A tryptophan on one of the target's helices offers a binder a broad aromatic surface, with leucines, a methionine and charged loops nearby. The target is an HTH merR-type domain-containing protein from Candidatus Woesebacteria, possibly just one domain of it, and the binder is a nanobody. All structures and outcomes here are computed, with no affinity measured.

Target sequence: MADEAKKKKVRLDDLPDLLTVREVAEILRVSPLTIKRWGKRGKLPAIRINSRGDRRYKKEAVLWLLGMQEKSE

Starting nanobody: QVQLQESGGGLVQPGGSLTLSCAASGYTSNTIYIGWFRQAPGKENEGVAAIFSSSGSITYADSVKGRFTISRDNAKDTVYLRMNSLKPEDTAIYYCASLTKDSLGYILTSYWGQGTQVTVSS

Predicted structure:
């Protein structure tokens, strides 16, 4: 089997402290719509960075939510 | 290999206080955070508080801000959760948990303690 593990992946340490919706979607494996819905509920607060309403998310908040998702039952 | 063991749970009256401890071993530069989660009967798992290893930053759930304090004693590899002004809604099993990455930074693994019961009852 060809080793696809050598394809480029974004290492966690290479990500900035503030993430775009797309970056969050890749980490959490959920749709951008779900991420925006979580922002409205306060589960993953969004930071608006300009008059266009572009959203950013704190990497640490995303990682904390990811750890919660990984608890299996 | 991260190993986590909680202690300090118990029965307490509303308005009371408890301090939970988490003895942790196997920390590496790959540890992202260590913190506390809780699960009440019939409810989803909820993050309570966390300390991020590289930044030292601390995050709290909105429901516990101002009442709970997370801290770390680096000399003892122990993380504490001091809980004040406890309410019946805080009743849950509290888990110490850690998120780690593999050496390449691609695979994330969480480690969980066995949990400690906190009951707040009038």
């Amino acid at each position: 089997m060809a080793d696809e593990a050598k394809k480029k992946k974004v290492r966690l340490d290479d990500l900035p402290d503030l993430l775009t919706v797309r970056e969050v979607a890749e980490i959490l494996r959920v749709s951008p719509l779900t991420i925006k819905r979580w922002g409205k509920r306060g589960k993953l607060p969004a930071i608006r960075i300009n008059s266009r309403g572009d959203r950013r998310y704190k990497k640490e908040a995303v990682l904390w939510l990811l750890g919660m998702q990984e608890k299996s039952e | 290999q991260v190993q986590l063991q909680e202690s300090g749970g118990g029965l307490v009256q509303p308005g009371g206080s408890l301090t939970l401890s988490c003895a942790a071993s196997g920390y590496t530069s790959n540890t992202i955070y260590i913190g506390w989660f809780r699960q009440a009967p019939g409810k989803e798992n909820e993050g309570v508080a966390a300390i991020f290893s590289s930044s030292g930053s601390i995050t709290y759930a909105d429901s516990v801000k101002g009442r709970f304090t997370i801290s770390r004693d680096n000399a003892k590899d122990t993380v504490y959760l001091r809980m004040n002004s406890l309410k019946p809604e805080d009743t849950a099993i509290y888990y110490c948990a850690s998120l780690t990455k593999d050496s390449l930074g691609y695979i994330l693994t969480s480690y969980w303690g066995q949990g400690t019961q906190v009951t707040v009852s009038s």

Numbering runs sequentially along each chain, without an antibody scheme. That tryptophan is target Trp64, and binder Tyr33, Phe37, Ala50 and Thr59 gather around it. The binder's CDR2 loop meets target Glu60, while CDR3 reaches target Lys9, Arg11, Leu63 and Leu66. Edits always name binder residues, and each design is compared with the parent sequence, the best one so far.

Due to Tyr33→Leu + Ser57→Thr, the predicted interaction is undermined. In the parent, CDR1's Tyr33 rests on target Trp64 and CDR2's Ser57 hydrogen-bonds to target Glu60. The variant cannot be placed reliably. Losing the aromatic ring is a plausible cause, but the added methyl at 57 could also matter.

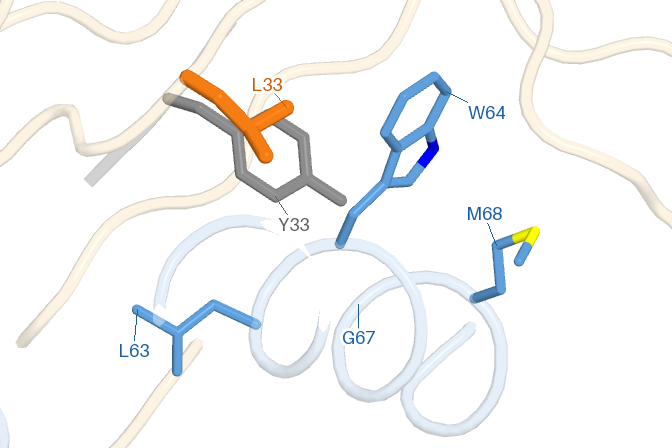
Tyr33→Leu beside target Leu63, Trp64, Gly67 and Met68, with the old side chain gray, the new one orange and the target blue. These views use one predicted model apiece and draw its polar contacts as dashes; the text goes by what most predictions agree on, which may be fewer bonds.

Tyr111→Asp appears inconsequential for predicted binding. Neither side chain keeps a steady hold on the target from this CDR3 position, which probably explains why so drastic a chemical change passes unnoticed.

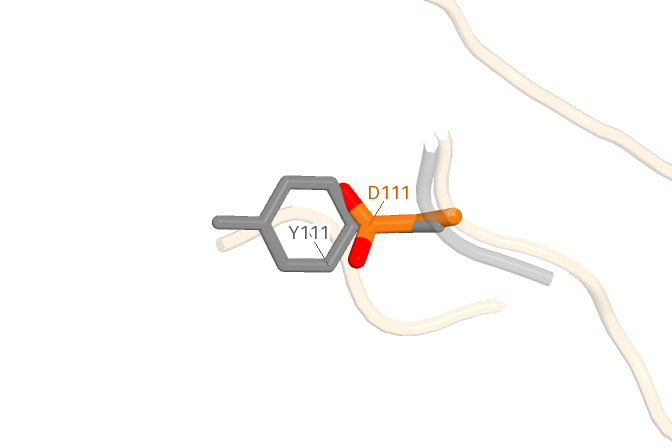
Tyr111→Asp, with no target residue near enough to draw.

With Leu104→Asn + Ser110→Leu, both in CDR3, the binder is expected to bind about as before. Position 104 hydrogen-bonds to target Arg11 through its backbone, which asparagine can do equally well. Leu110 settles against target Gly67 and Glu70, which serine only grazes, yet the added packing brings no net gain.

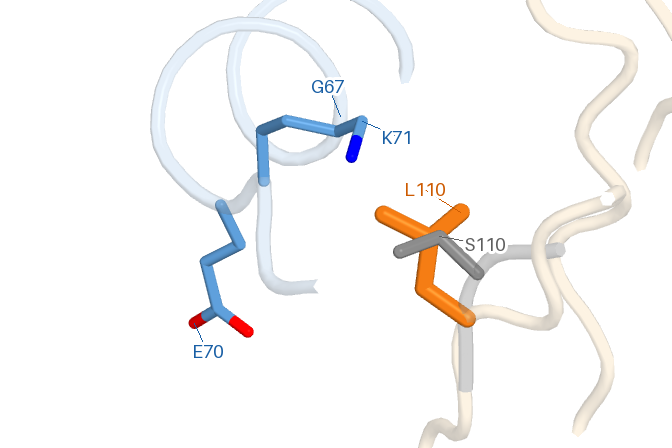
Ser110→Leu near target Gly67, Glu70 and Lys71.

Introduce Phe52→His + Tyr106→Phe and you get a steep decline in predicted binding. The parent's Phe52, in CDR2, lies against target Glu60, and its Tyr106, in CDR3, against target Lys9 and Arg11. Both positions keep a ring, but no dependable pose emerges to show which edit is responsible.

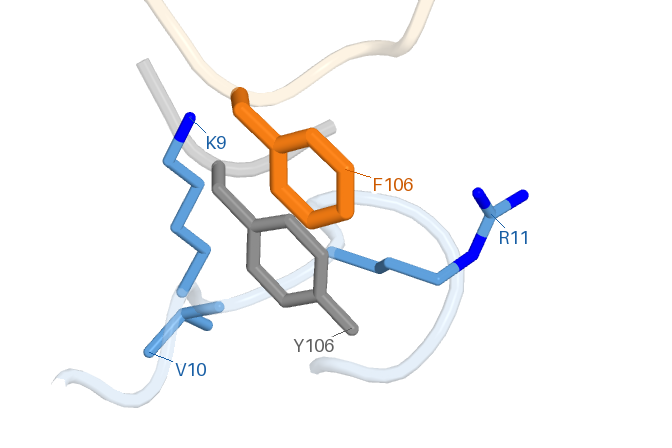
Tyr106→Phe beside target Lys9, Val10 and Arg11.

Thr109→Tyr flags a possible gain in predicted affinity. Threonine has no stable contact from this CDR3 position, whereas the longer tyrosine reaches target Ser72. Binder Ile107 also gains packing and a backbone hydrogen bond with target Val10. These gains apparently outweigh the loss of CDR2's hydrogen bonds to target Glu60 and binder Lys101's salt bridge to target Asp13. This design becomes the parent sequence.

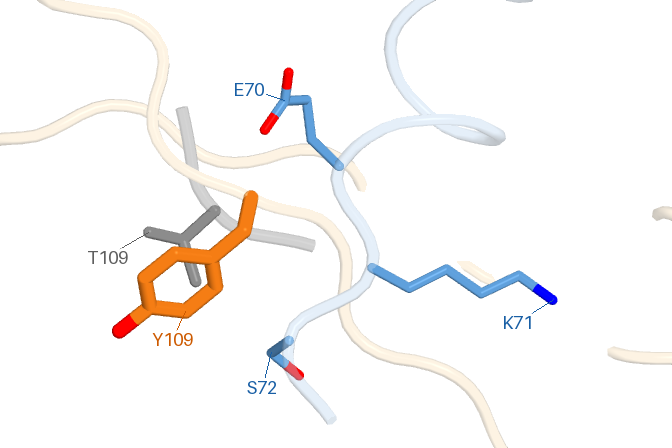
Thr109→Tyr near target Glu70, Lys71 and Ser72.

Due to Ile107→Val + Tyr111→Met, the modelled interaction is badly weakened. Ile107 touches target Val10 and Leu66, but valine, one carbon smaller, merely brushes target Lys9 and loses the backbone bond. Tyr111 leans on target Ser72 in this parent, and methionine does not. Both ends of this CDR3 stretch loosen, so neither edit can be singled out.

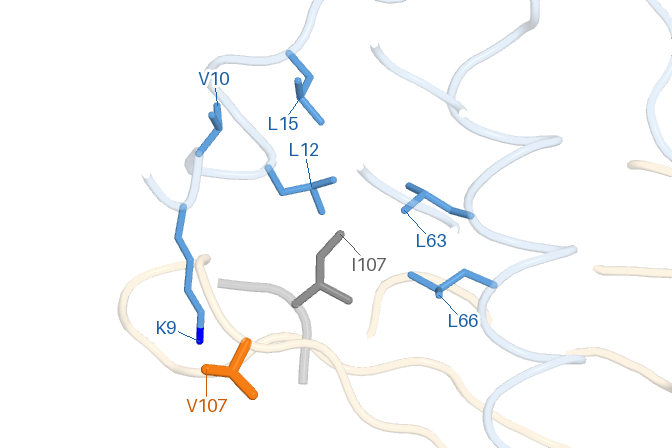
Ile107→Val among target Lys9, Val10, Leu12, Leu15, Leu63 and Leu66.

Ser110→Thr + Tyr111→Phe appears detrimental to predicted binding. The parent's Ser110 now hydrogen-bonds to the backbone of target Gly67, while its own backbone bonds to target Glu70 and Ser72. Threonine bonds only to Glu70, perhaps because its methyl crowds the fit. Phe111 also loses contact with Ser72.

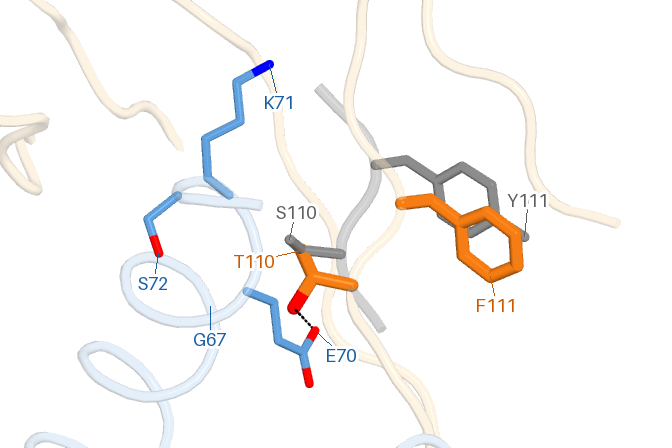
Ser110→Thr + Tyr111→Phe near target Gly67, Glu70, Lys71 and Ser72.

Tyr111→Asp, made on this parent, is expected to make the binder bind far worse. Aspartate gives up tyrosine's contact with target Ser72, and binder Ile107 lets go of target Val10. The same edit was neutral earlier, probably because Tyr111 then had no contact to lose.

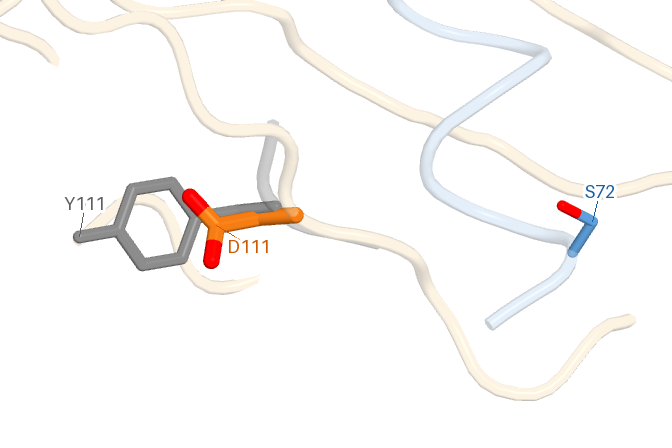
Tyr111→Asp beside target Ser72.

Introduce Ile32→Ala + Ser110→Pro and predicted binding drops sharply. Ile32, in CDR1, packs against target Leu12, which alanine scarcely reaches. Proline has neither a hydroxyl nor a backbone NH, and it retains only a contact with target Glu70 in place of serine's hydrogen bonds. Either loss could be costly.

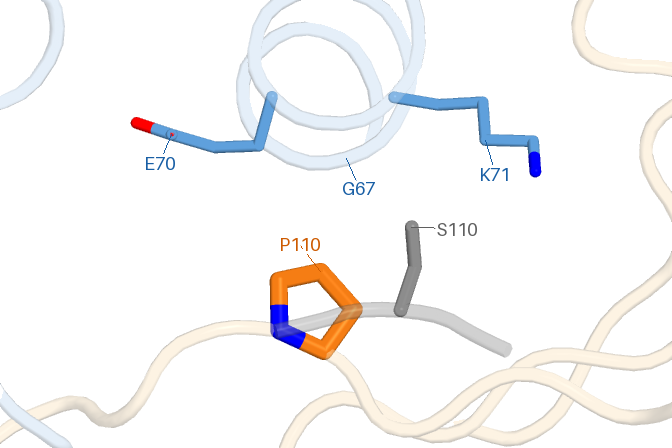
Ser110→Pro near target Gly67, Glu70 and Lys71.

Tyr106→Thr flags a possible loss of predicted affinity. The ring's packing on target Lys9 and Arg11 disappears and the pose shifts. Thr106 makes a backbone hydrogen bond to target Val10, but binder Leu104 and Ile107 lose their backbone bonds. Threonine seems too short to cover those long, basic side chains.

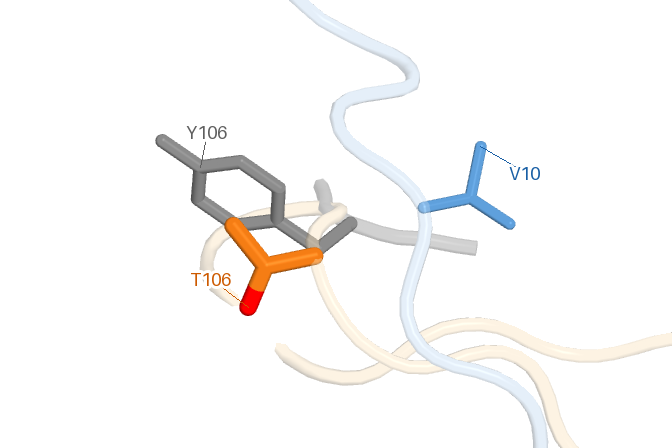
Tyr106→Thr near target Val10, with the old binder laid onto the new pose.

Due to Tyr33→Phe + Tyr109→Pro, the computed interaction is reinforced. Phe33 still lies on target Trp64, though without the hydroxyl's bond to that residue's backbone. Pro109 touches target Lys71 as well as Ser72, and binder Ser110 adds a bond to the backbone of target Glu70. Proline may stiffen the loop in a useful shape, but the edits share the credit. Both pass into the new parent sequence.

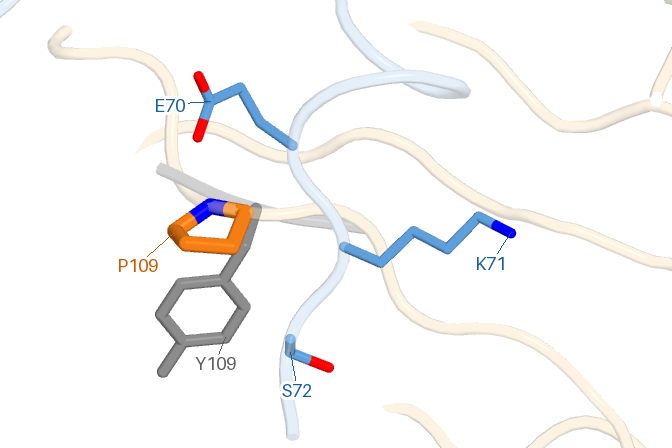
Tyr109→Pro near target Glu70, Lys71 and Ser72.

Ser57→Arg + Pro109→Tyr appears highly detrimental to predicted binding. Ser57 only skims target Glu60 in this parent, while Pro109 sits against target Lys71 and Ser72. The variant has no trustworthy pose. Tyrosine has served at 109 before, which casts suspicion on the bulky arginine without isolating it.

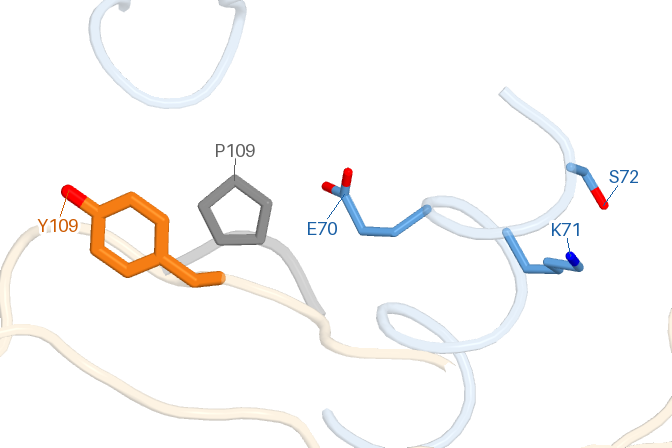
Pro109→Tyr near target Glu70, Lys71 and Ser72.

With Tyr106→Arg + Ser110→Ala, the binder is expected to bind much less well. Arg106 keeps contact with target Lys9 but loses Arg11, and may be repelled by these positive neighbours. Ala110 touches target Glu70 but makes none of serine's hydrogen bonds, including those formed by its backbone.

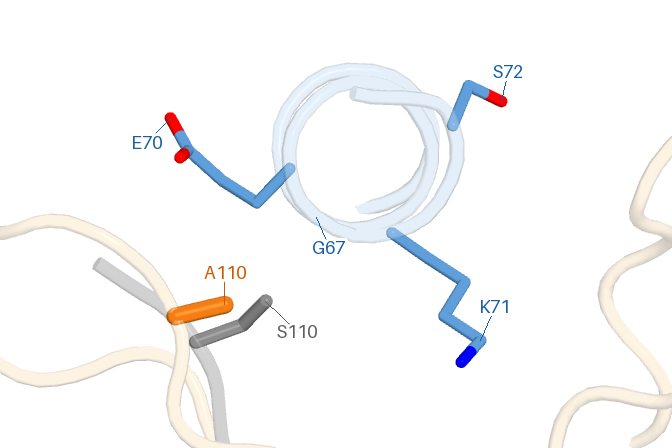
Ser110→Ala near target Gly67, Glu70, Lys71 and Ser72.

Introduce Phe33→Met + Ile107→Val and the result is a large decline in predicted binding. The edits remove the ring facing target Trp64 and trim the side chain lodged among target Val10, Leu12 and Leu66. Nonpolar character alone may not replace shape, although the pose is too uncertain to show this.

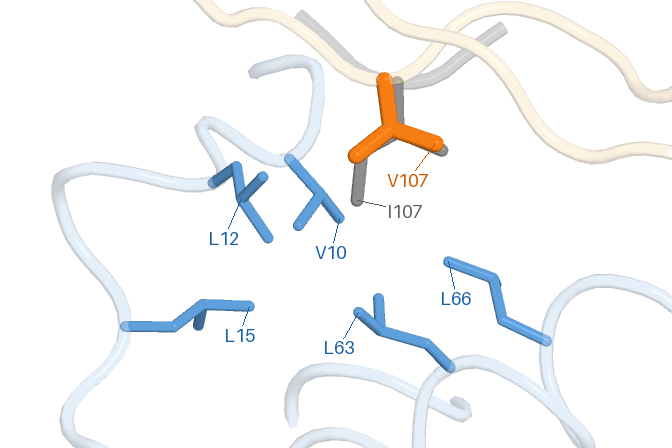
Ile107→Val among target Val10, Leu12, Leu15, Leu63 and Leu66.

Leu99→Val + Tyr106→Arg flags a possible large loss of predicted affinity. Leu99, in CDR3, meets target Leu63, which valine may struggle to reach. Arginine again replaces the ring beside target Lys9 and Arg11. Without a reliable pose, both explanations remain guesses.

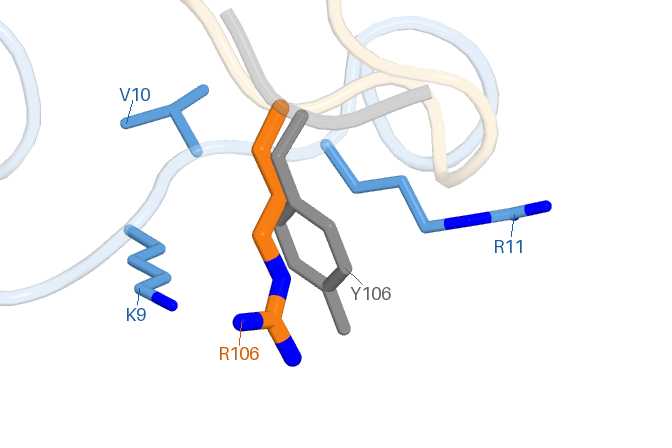
Tyr106→Arg near target Lys9, Val10 and Arg11, with the variant laid onto the parent's pose.

Due to Ile32→Leu + Phe33→Gly, the predicted interaction is severely undermined. Leucine reshapes the side chain that touches target Leu12, and glycine leaves no side chain to face target Trp64. No credible placement is found. Removing the ring is the more drastic edit and the likelier cause.

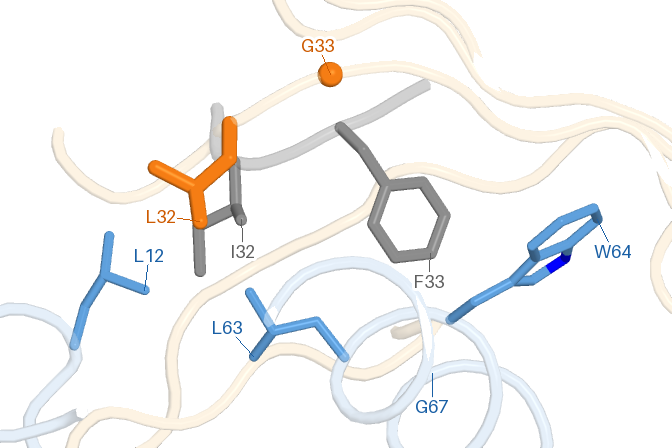
Ile32→Leu + Phe33→Gly near target Leu12, Leu63, Trp64 and Gly67, with the variant laid onto the parent's pose.

Leu99→Met + Pro109→Ser appears very harmful to predicted binding. Met99 keeps target Leu63 and reaches Leu66, but binder Ile107 loses Leu66. Ser109 abandons proline's contacts with target Lys71 and Ser72, hardly touching even Glu70, and binder Ser110 loses its bond to target Gly67. A floppier loop could explain this, as could methionine crowding Ile107.

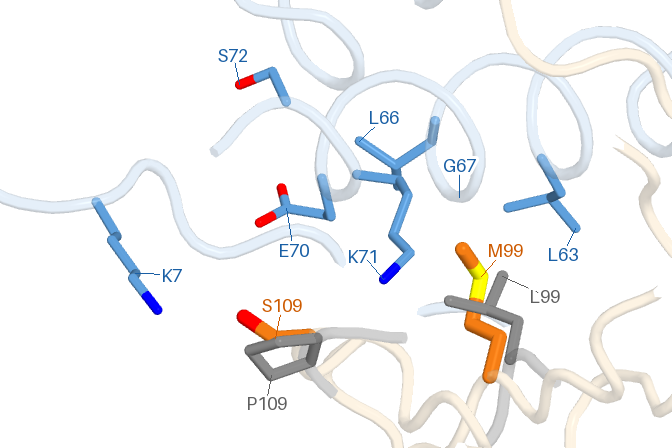
Leu99→Met + Pro109→Ser near target Lys7, Leu63, Leu66, Gly67, Glu70, Lys71 and Ser72.

With Thr59→Arg + Tyr111→Asp, the binder is expected to bind better. In CDR2, Thr59 touches only target Trp64, while arginine extends across Glu60, Ala61 and Trp64. Its charge may suit Glu60, though no salt bridge is modelled. Tyr111 has little hold on target Ser72 in this parent, so there is little to lose, and aspartate hydrogen-bonds to it. The edits' separate contributions are unknown, and both are kept.

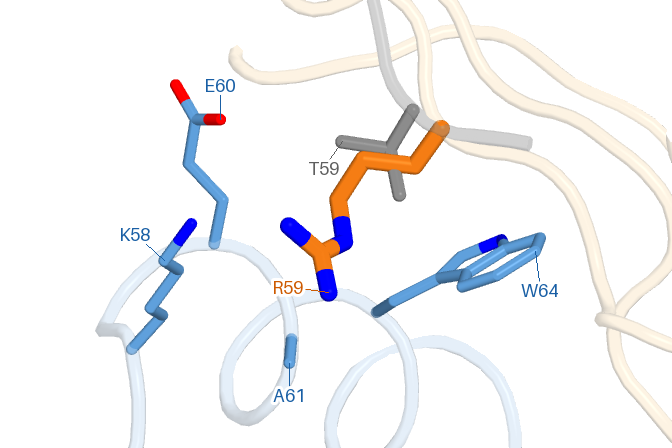
Thr59→Arg beside target Lys58, Glu60, Ala61 and Trp64.

This design is the best overall. It differs from the start by Tyr33→Phe + Thr59→Arg + Thr109→Pro + Tyr111→Asp, has a confidently modelled interface and is predicted to bind far better.

Final nanobody: QVQLQESGGGLVQPGGSLTLSCAASGYTSNTIFIGWFRQAPGKENEGVAAIFSSSGSIRYADSVKGRFTISRDNAKDTVYLRMNSLKPEDTAIYYCASLTKDSLGYILPSDWGQGTQVTVSS

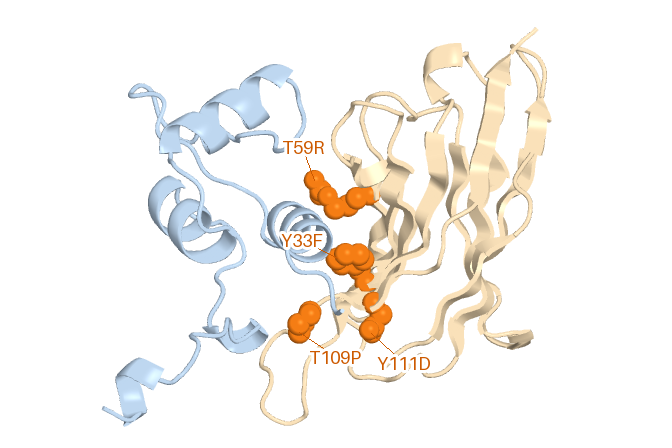
The final complex, with the target pale blue, the binder pale orange and side chains that differ from the start as orange spheres.

The predictions favor covering target Trp64 with an aromatic ring at binder position 33, supported by Phe37, Ala50 and a long arginine at 59. They favor keeping binder Ile32, Leu99 and Ile107 against the target's nonpolar Val10, Leu12, Leu63 and Leu66, and Tyr106 over target Lys9 and Arg11. Target Glu60 is met by binder Phe52, Ser55 and Ser57, though its hydrogen bonds can be traded for gains elsewhere.

Along target Gly67 to Ser72, the favored arrangement is proline at 109 followed by a small hydrogen-bonding serine at 110. Position 111 depends on context, with aspartate favored only in the design carrying Pro109 and Arg59.

The predictions advise against losing the ring at 33, shrinking the nonpolar contacts, putting threonine or arginine at 106, and replacing Ser110 once its hydrogen bonds have formed. Most of these warnings come from paired edits, so they are less certain for any one position.